# Mutating a nanobody against a Streptomyces DUF4240 domain-containing protein

The target is a DUF4240 domain-containing protein from Streptomyces.

Target sequence: MIDTFWKMVDAQLNELKKAKTADDVIKILGETREGEAFFAGGSGDDVMGALFGAGWSLEWAEADYYWLMKAPDGSQITYIEGDVYRGDKR

Starting nanobody, numbered sequentially along the chain: QVQLVESGGGPVEAGGSLRLSCAASGRTDDIHLMAWFRQAPGKEREFLSVLLLSNGAASIADSVKGRFTMSRDPAKITVYLQMNGLKPEDTAVYYCAAARRGRRGLVGDEDFYDDWGQGTQVTVSS

The two are predicted to dock like this:
């Protein structure tokens, strides 16, 4: 059970390194509501690092748990304590 | 409280390469992001890149993407800027900067960063 959970988290992070748009991110993490998902791995830095690897830029930050990134296509993701939103939701 | 020291600048011919280093010392455990900026004569400082210190992932500004890369040495708090295909327009003083956890704001802005190095001169001749 716990081993399966962390394998899922690692698989998501690997897929995020290929994400080209905000919609890709929402799909990879699993859309819970329109334009919303949740990263359960507990580390905003892990998500940020994966998206840096996919060519995203960090636009605004307060900490590892609260930030805004822009995809290569110009779409954006807001990260708040594990919650992930399409667009600028600061 | 954090000291940043850049090195590796100097004269270089157009088309050449340089690798800049920035060594951090002091209270480095609170550093979240490290960045490179440059300032050409008569111009404002220009954001070039930012690196997430926890895992070494980095983003490069569009203006230098494909020519510059940012990286770190995980064994010590040192970041690098690898500059290839240098042009006379790249002539500038290059600055290293660090932002502590809890900083709030636009990552491309100078005032987001808490600590700055003294800069290292890069001069690209034709």
């Amino acid at each position: 059970m716990i081993d399966t959970f962390w394998k899922m988290v690692d698989a998501q992070l690997n897929e995020l390194k290929k994400a080209k748009t905000a919609d890709d991110v929402i799909k990879i993490l699993g859309e819970t509501r329109e334009g919303e998902a949740f990263f359960a791995g507990g580390s905003g830095d892990d998500v940020m690092g994966a998206l840096f690897g996919a060519g995203w830029s960090l636009e605004w930050a307060e900490a590892d748990y609260y930030w805004l990134m822009k995809a290569p296509d110009g779409s954006q993701i807001t990260y708040i304590e594990g919650d992930v939103y399409r667009g600028d939701k600061r | 409280q954090v000291q940043l020291v850049e090195s590796g600048g100097g004269p270089v011919e157009a088309g050449g390469s340089l690798r800049l280093s920035c060594a951090a010392s002091g209270r480095t455990d609170d550093i979240h992001l490290m960045a490179w900026f440059r300032q050409a004569p008569g111009k404002e400082r220009e954001f070039l890149s930012v690196l997430l210190l926890s895992n070494g992932a980095a983003s490069i500004a569009d203006s230098v993407k494909g020519r510059f890369t940012m990286s770190r040495d995980p064994a010590k708090i040192t970041v690098y800027l690898q500059m290839n295909g240098l042009k006379p327009e790249d002539t500038a003083v290059y600055y290293c900067a660090a932002a502590r956890r809890g900083r709030r704001g636009l990552v491309g802005d100078e005032d987001f960063y808490d600590d700055w190095g003294q800069g290292t001169q890069v001069t690209v001749s034709s």

All structures and changes in binding described here come from computation, not experiment.

## S59->Y

The nanobody's S59, in CDR2, lies against the target's F52 and hydrogen-bonds to the backbone of W56. Tyrosine here is predicted to weaken binding greatly. Its ring reaches the target's F52, W56 and S57, but the hydrogen bond is lost, suggesting that a short, well-placed hydroxyl matters more than added surface.

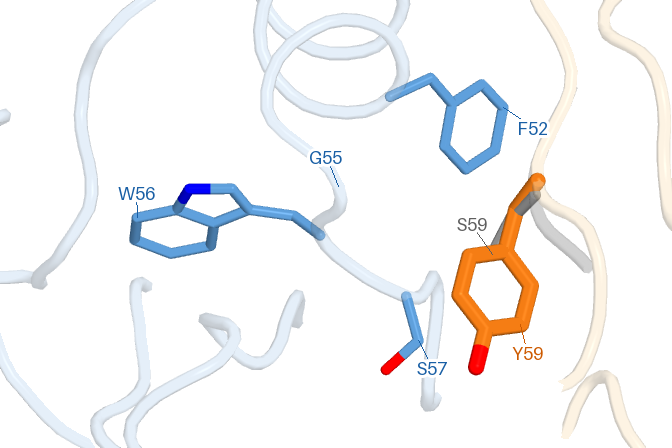
S59->Y beside the target's F52, W56 and S57, with the old side chain gray, the new one orange and target residues blue. These views use one predicted model apiece and draw its polar contacts as dashes; the text goes by what most predictions agree on, which may be fewer bonds.

## H32->W, G105->Y and L106->F

In CDR1, H32 hydrogen-bonds to the target's D45 and touches D64. In CDR3, G105 makes a backbone hydrogen bond with the target's A61, and L106 rests on W60. The calculation strongly disfavors the triple mutant. Those contacts all survive, and W32 adds the target's M48, A61 and A63, so the contacts explain little and this mutant cannot single out a cause.

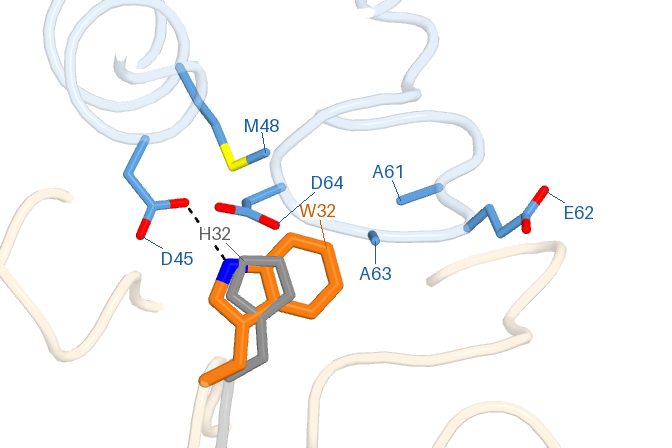
H32->W with the target's D45, M48 and A61 through D64.

## S54->F, R104->K and F112->W

The nanobody's S54 hydrogen-bonds to the target's D45, R104 lies along W60 and E62, and F112 touches A61. This mutant is predicted to bind much worse, and its placement on the target is unreliable. Phenylalanine cannot make serine's hydrogen bond, but any of the mutations could be responsible.

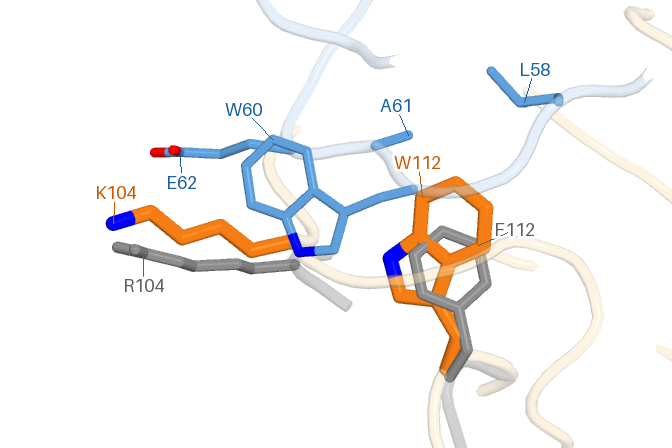
R104->K and F112->W, laid onto the earlier design's pose, near the target's L58, W60, A61 and E62.

## V50->I

V50, in CDR2, only grazes the target's F52. Isoleucine leaves predicted binding about the same. It brushes the target's F52 and L58, probably too lightly for the extra carbon to matter. The starting design remains the incumbent, the best design so far.

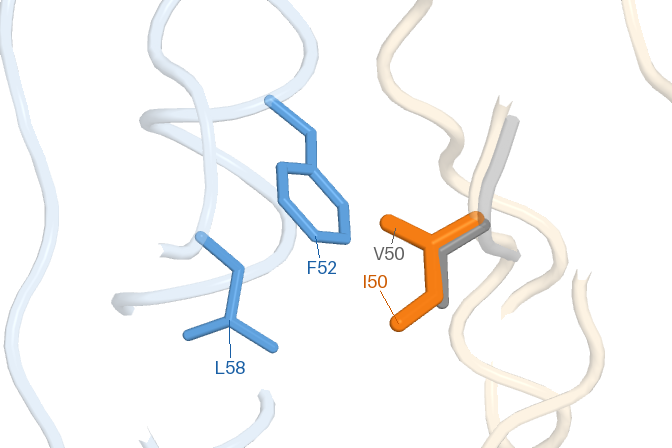
V50->I near the target's F52 and L58.

## H32->W

This mutant changes only H32, the histidine that contacts the target's D45 and D64. The mutation is predicted to strengthen binding and enters the incumbent.

Tryptophan keeps both contacts and adds the target's M48, A61 and A63, while the nanobody's R101 gains a salt bridge to D64. The indole likely suits this site because it pairs a hydrogen-bond donor with a broad face that spans the target's helix and strand. The earlier triple mutant's predicted loss therefore probably involves G105->Y, L106->F or both.

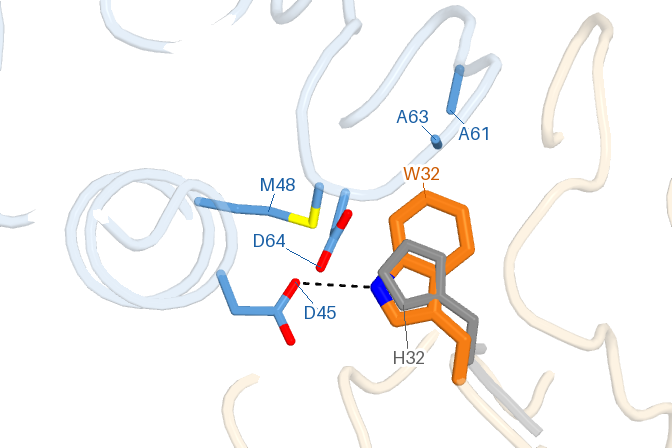
H32->W among the target's D45, M48, A61, A63 and D64.

## L52->K

The nanobody's L52, in CDR2, sits against the target's helix at D45, M48 and F52. Lysine is heavily disfavored by the calculation, which yields no dependable arrangement of the complex. Despite the nearby aspartate, burying a charge against methionine and phenylalanine is probably costly.

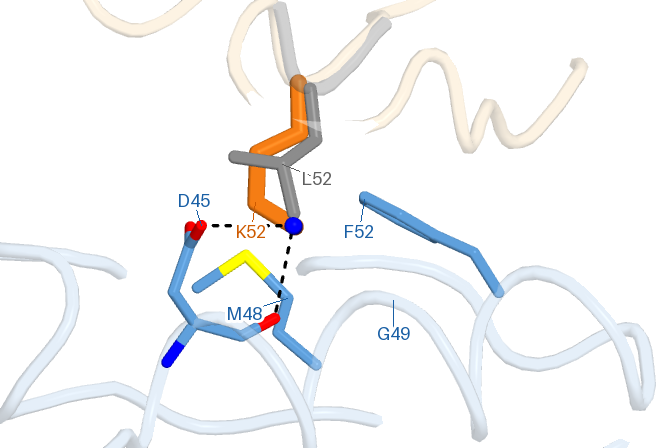
L52->K by the target's D45, M48, G49 and F52.

## L52->I

The same leucine, touching the target's D45, M48 and F52, now becomes its isomer. The mutant is predicted to bind better and becomes the incumbent, carrying W32 and I52.

Isoleucine meets the same target residues. The nanobody's V50 settles against the target's F52, while W32 loses its contact with M48. The site seems to want a hydrophobic side chain, and branching nearer the backbone may fit the helix more snugly.

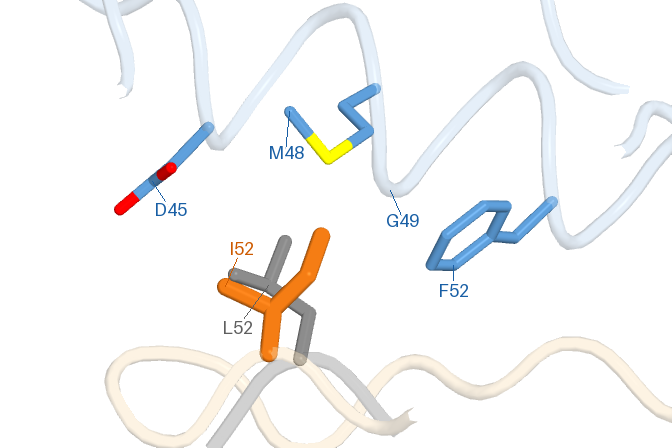
L52->I against the target's D45, M48, G49 and F52.

## W32->S

The incumbent's W32 hydrogen-bonds to the target's D45 and covers A61 through D64. With serine, predicted binding weakens sharply. S32 makes no lasting contact, the nanobody's A57 leaves the target's F52, and R101 loses its salt bridges to D45 and D64. Serine is presumably too short to reach the target or support the surrounding interface.

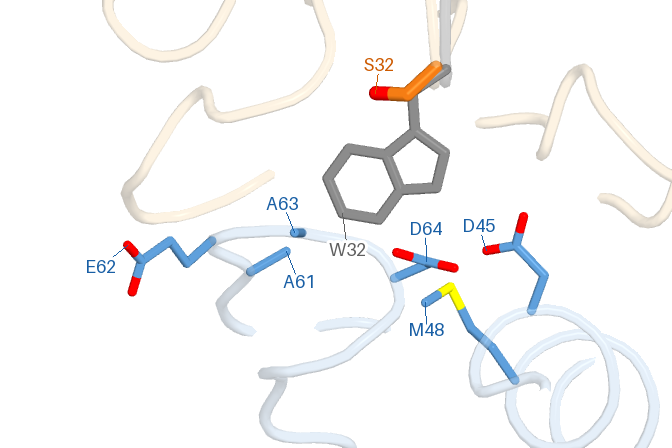
W32->S with the target's D45, M48 and A61 through D64.

## L106->P, F112->Y and Y113->W

In CDR3, L106 touches the target's W60, F112 touches A61, and Y113 has no consistent partner. The calculation is roughly indifferent to the combination, so the incumbent stays.

The replacements keep the same contact pattern. Elsewhere, the nanobody's W32 regains the target's M48 and R104 forms a salt bridge with E62, while R103 loses a backbone hydrogen bond to E62 and V107 loses packing against E59. These shifts may cancel.

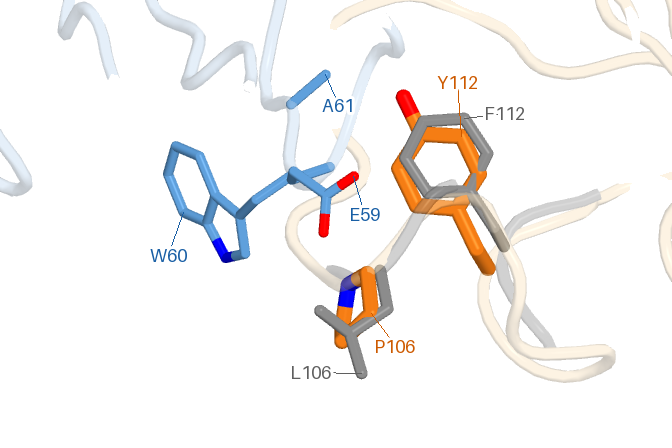
L106->P and F112->Y near the target's E59, W60 and A61.

## A57->V

A57, in CDR2, faces G49 and F52 on the target's helix. Valine is predicted to weaken binding and is not kept. It touches the same residues, so the contacts offer no clear explanation.

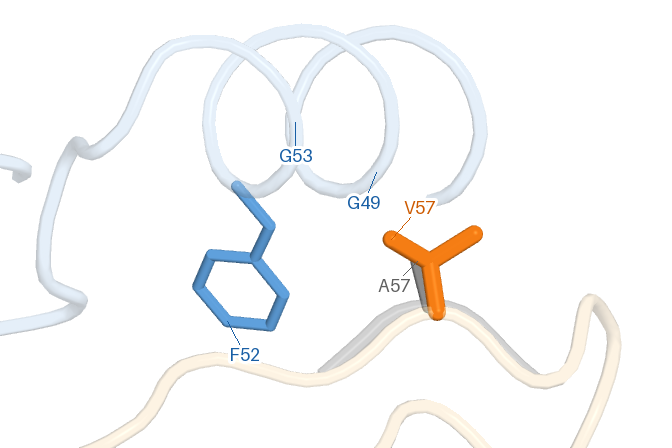
A57->V beside the target's G49, F52 and G53.

## G105->F

The nanobody's G105 pairs backbone to backbone with the target's A61. The phenylalanine mutant is predicted to bind far worse. F105 only skims the target's W60 and A61, and the hydrogen bond disappears. New contacts from the nanobody's R101 to A63 and R104 to E62 do not compensate. The loop may need glycine's small size or backbone freedom to lie along the target's strand.

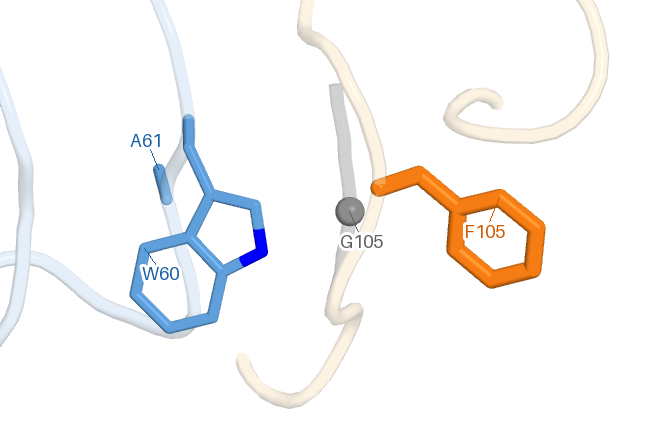
G105->F near the target's W60 and A61.

## G102->Y

G102, also in CDR3, makes a backbone hydrogen bond with the target's E62. Predicted binding is essentially unchanged with tyrosine, and the incumbent stands. Y102 gives up that bond and leans on the target's A63 and Y65, apparently an even trade.

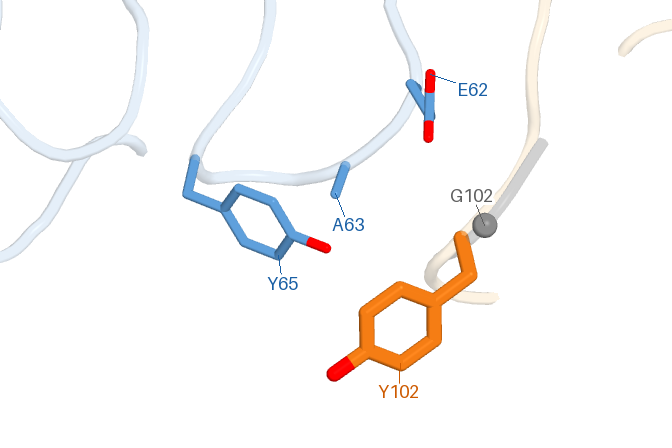
G102->Y with the target's E62, A63 and Y65.

## A57->V, R101->P and F112->Y

The nanobody's A57 touches the target's G49 and F52, R101 forms salt bridges with D45 and D64, and F112 touches A61. The calculation favors this mutant, and all three mutations join W32 and I52 in the incumbent.

V57 keeps alanine's partners, P101 trades the salt bridges for contact with the target's A63, and Y112 adds a hydrogen bond to the A61 backbone. The nanobody's W32 regains M48 and R104 gains a salt bridge to E62, while R103 loses its backbone bond to E62.

Proline may steady CDR3, and the tyrosine hydroxyl may help anchor it. No single mutation can take the credit, however: valine alone was disfavored, Y112 appeared earlier in a neutral combination, and P101 is not tested separately.

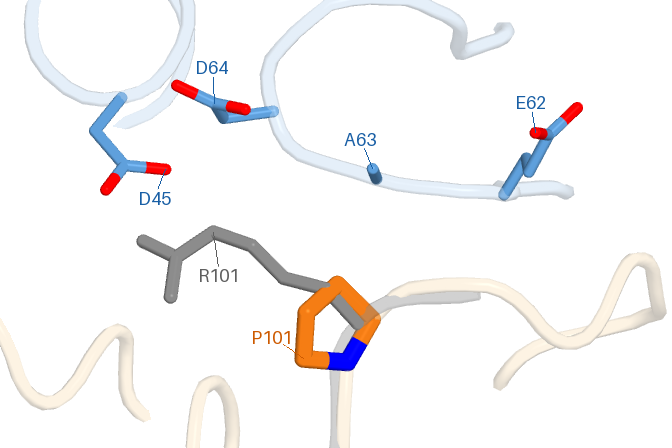
R101->P by the target's D45, E62, A63 and D64.

## W32->M

W32 now hydrogen-bonds to the target's D45 and contacts M48 and A61 through D64. Methionine is predicted to weaken binding severely. It retains only the target's A63 and D64, and the nanobody's S59 loses its bond to the W56 backbone. Hydrophobic bulk alone seems insufficient, since methionine has neither the flat ring nor the donor.

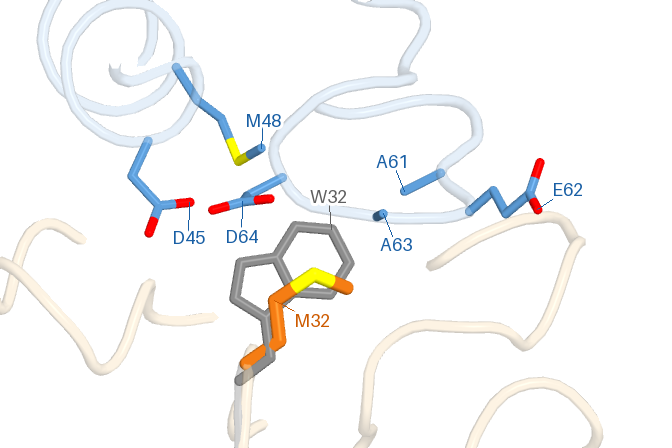
W32->M with the target's D45, M48 and A61 through D64.

## L53->V, L106->P and D109->S

The nanobody's L106 rests on the target's W60, whereas L53 in CDR2 and D109 in CDR3 make no persistent contact. The mutant is predicted to bind about as well as the incumbent and is not adopted. P106 lightly brushes the target's E59 and W60, and V53 and S109 remain unengaged. Leucine at 106 appears replaceable, at least in these combinations.

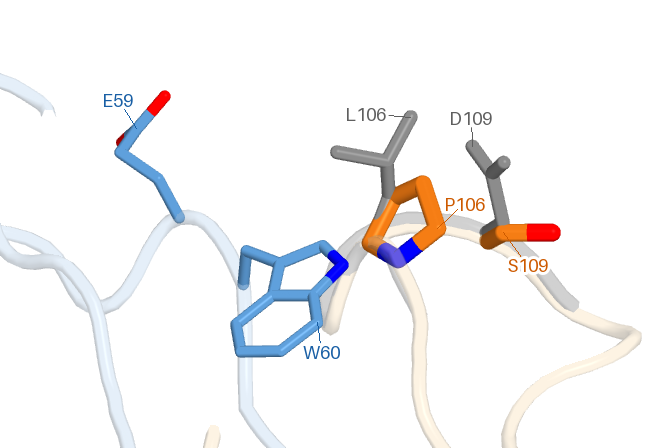
L106->P and D109->S, shown with the target's E59 and W60.

## L53->V

Here L53, which has no regular target partner, is mutated alone. The calculation shows no real preference, and the incumbent is retained. Valine also stays out of the interface, which likely explains the result.

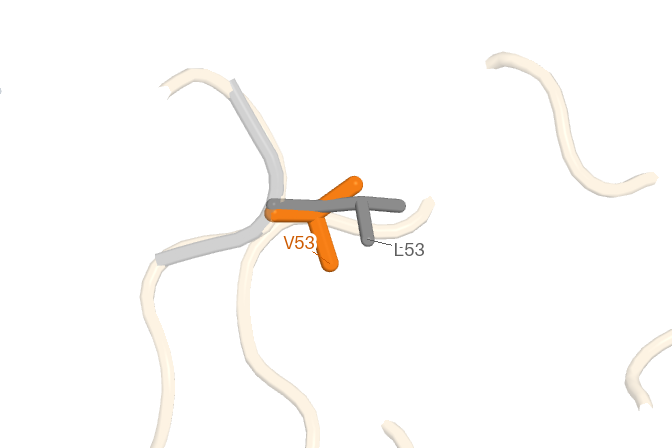
L53->V, with no target residue close enough to be drawn.

## G105->Y

G105, the backbone partner of the target's A61, now becomes tyrosine with no accompanying mutation. This is strongly disfavored by the calculation. The hydrogen bond survives and the nanobody's V107 gains contact with A61, but L106 comes away from W60.

Every mutant with an aromatic residue at 105 is predicted to bind much worse, with or without that bond. Crowding or backbone strain is therefore a likelier common cause.

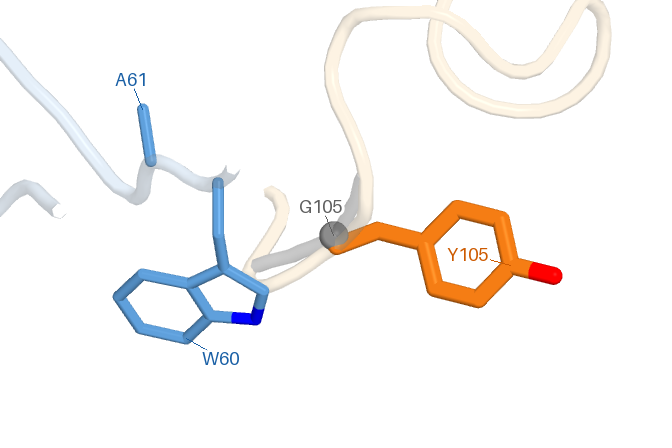
G105->Y near the target's W60 and A61.

## The resulting design

The best design carries H32->W, L52->I, A57->V, R101->P and F112->Y. It is predicted to bind far better than the starting nanobody, with a confidently modelled interface.

Final sequence: QVQLVESGGGPVEAGGSLRLSCAASGRTDDIWLMAWFRQAPGKEREFLSVLILSNGVASIADSVKGRFTMSRDPAKITVYLQMNGLKPEDTAVYYCAAARPGRRGLVGDEDYYDDWGQGTQVTVSS

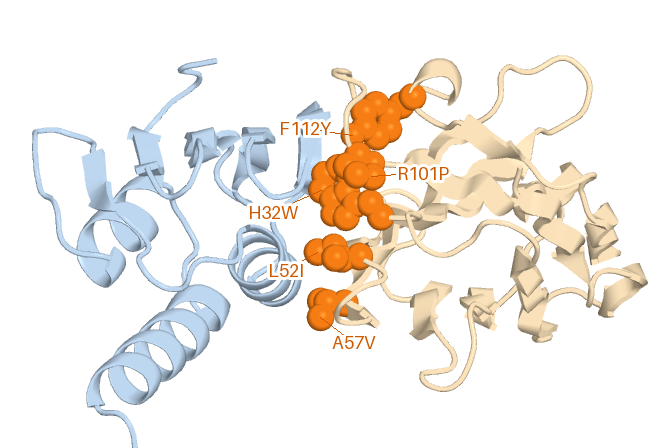
The whole final complex, with the target pale blue, the nanobody pale orange and side chains that differ from the start as orange spheres.

## What this target wants from a binder

The predictions favor a binder that covers both the target's helix, from D45 to F52, and its neighboring strand, from L58 to A63. Tryptophan at binder position 32 spans the two, providing a broad ring and a hydrogen bond to D45.

On the helix side, they favor a branched hydrophobic residue at binder position 52, with isoleucine preferred to leucine. The small polar S54 and N55 hydrogen-bond to the target's D45, and S59 reaches the W56 backbone.

Along the strand, the favored design makes backbone hydrogen bonds from G102, G105 and V107 to the target's E62, A61 and E59, while R104 pairs with E62. V57, P101 and Y112 are favored as a set, and R101's salt bridges prove dispensable in that setting. The mutations tried at binder positions 50, 53 and 102 make little predicted difference.

The predictions argue against serine or methionine at 32, lysine at 52, valine at 57 on its own, tyrosine at 59 and aromatic residues at 105.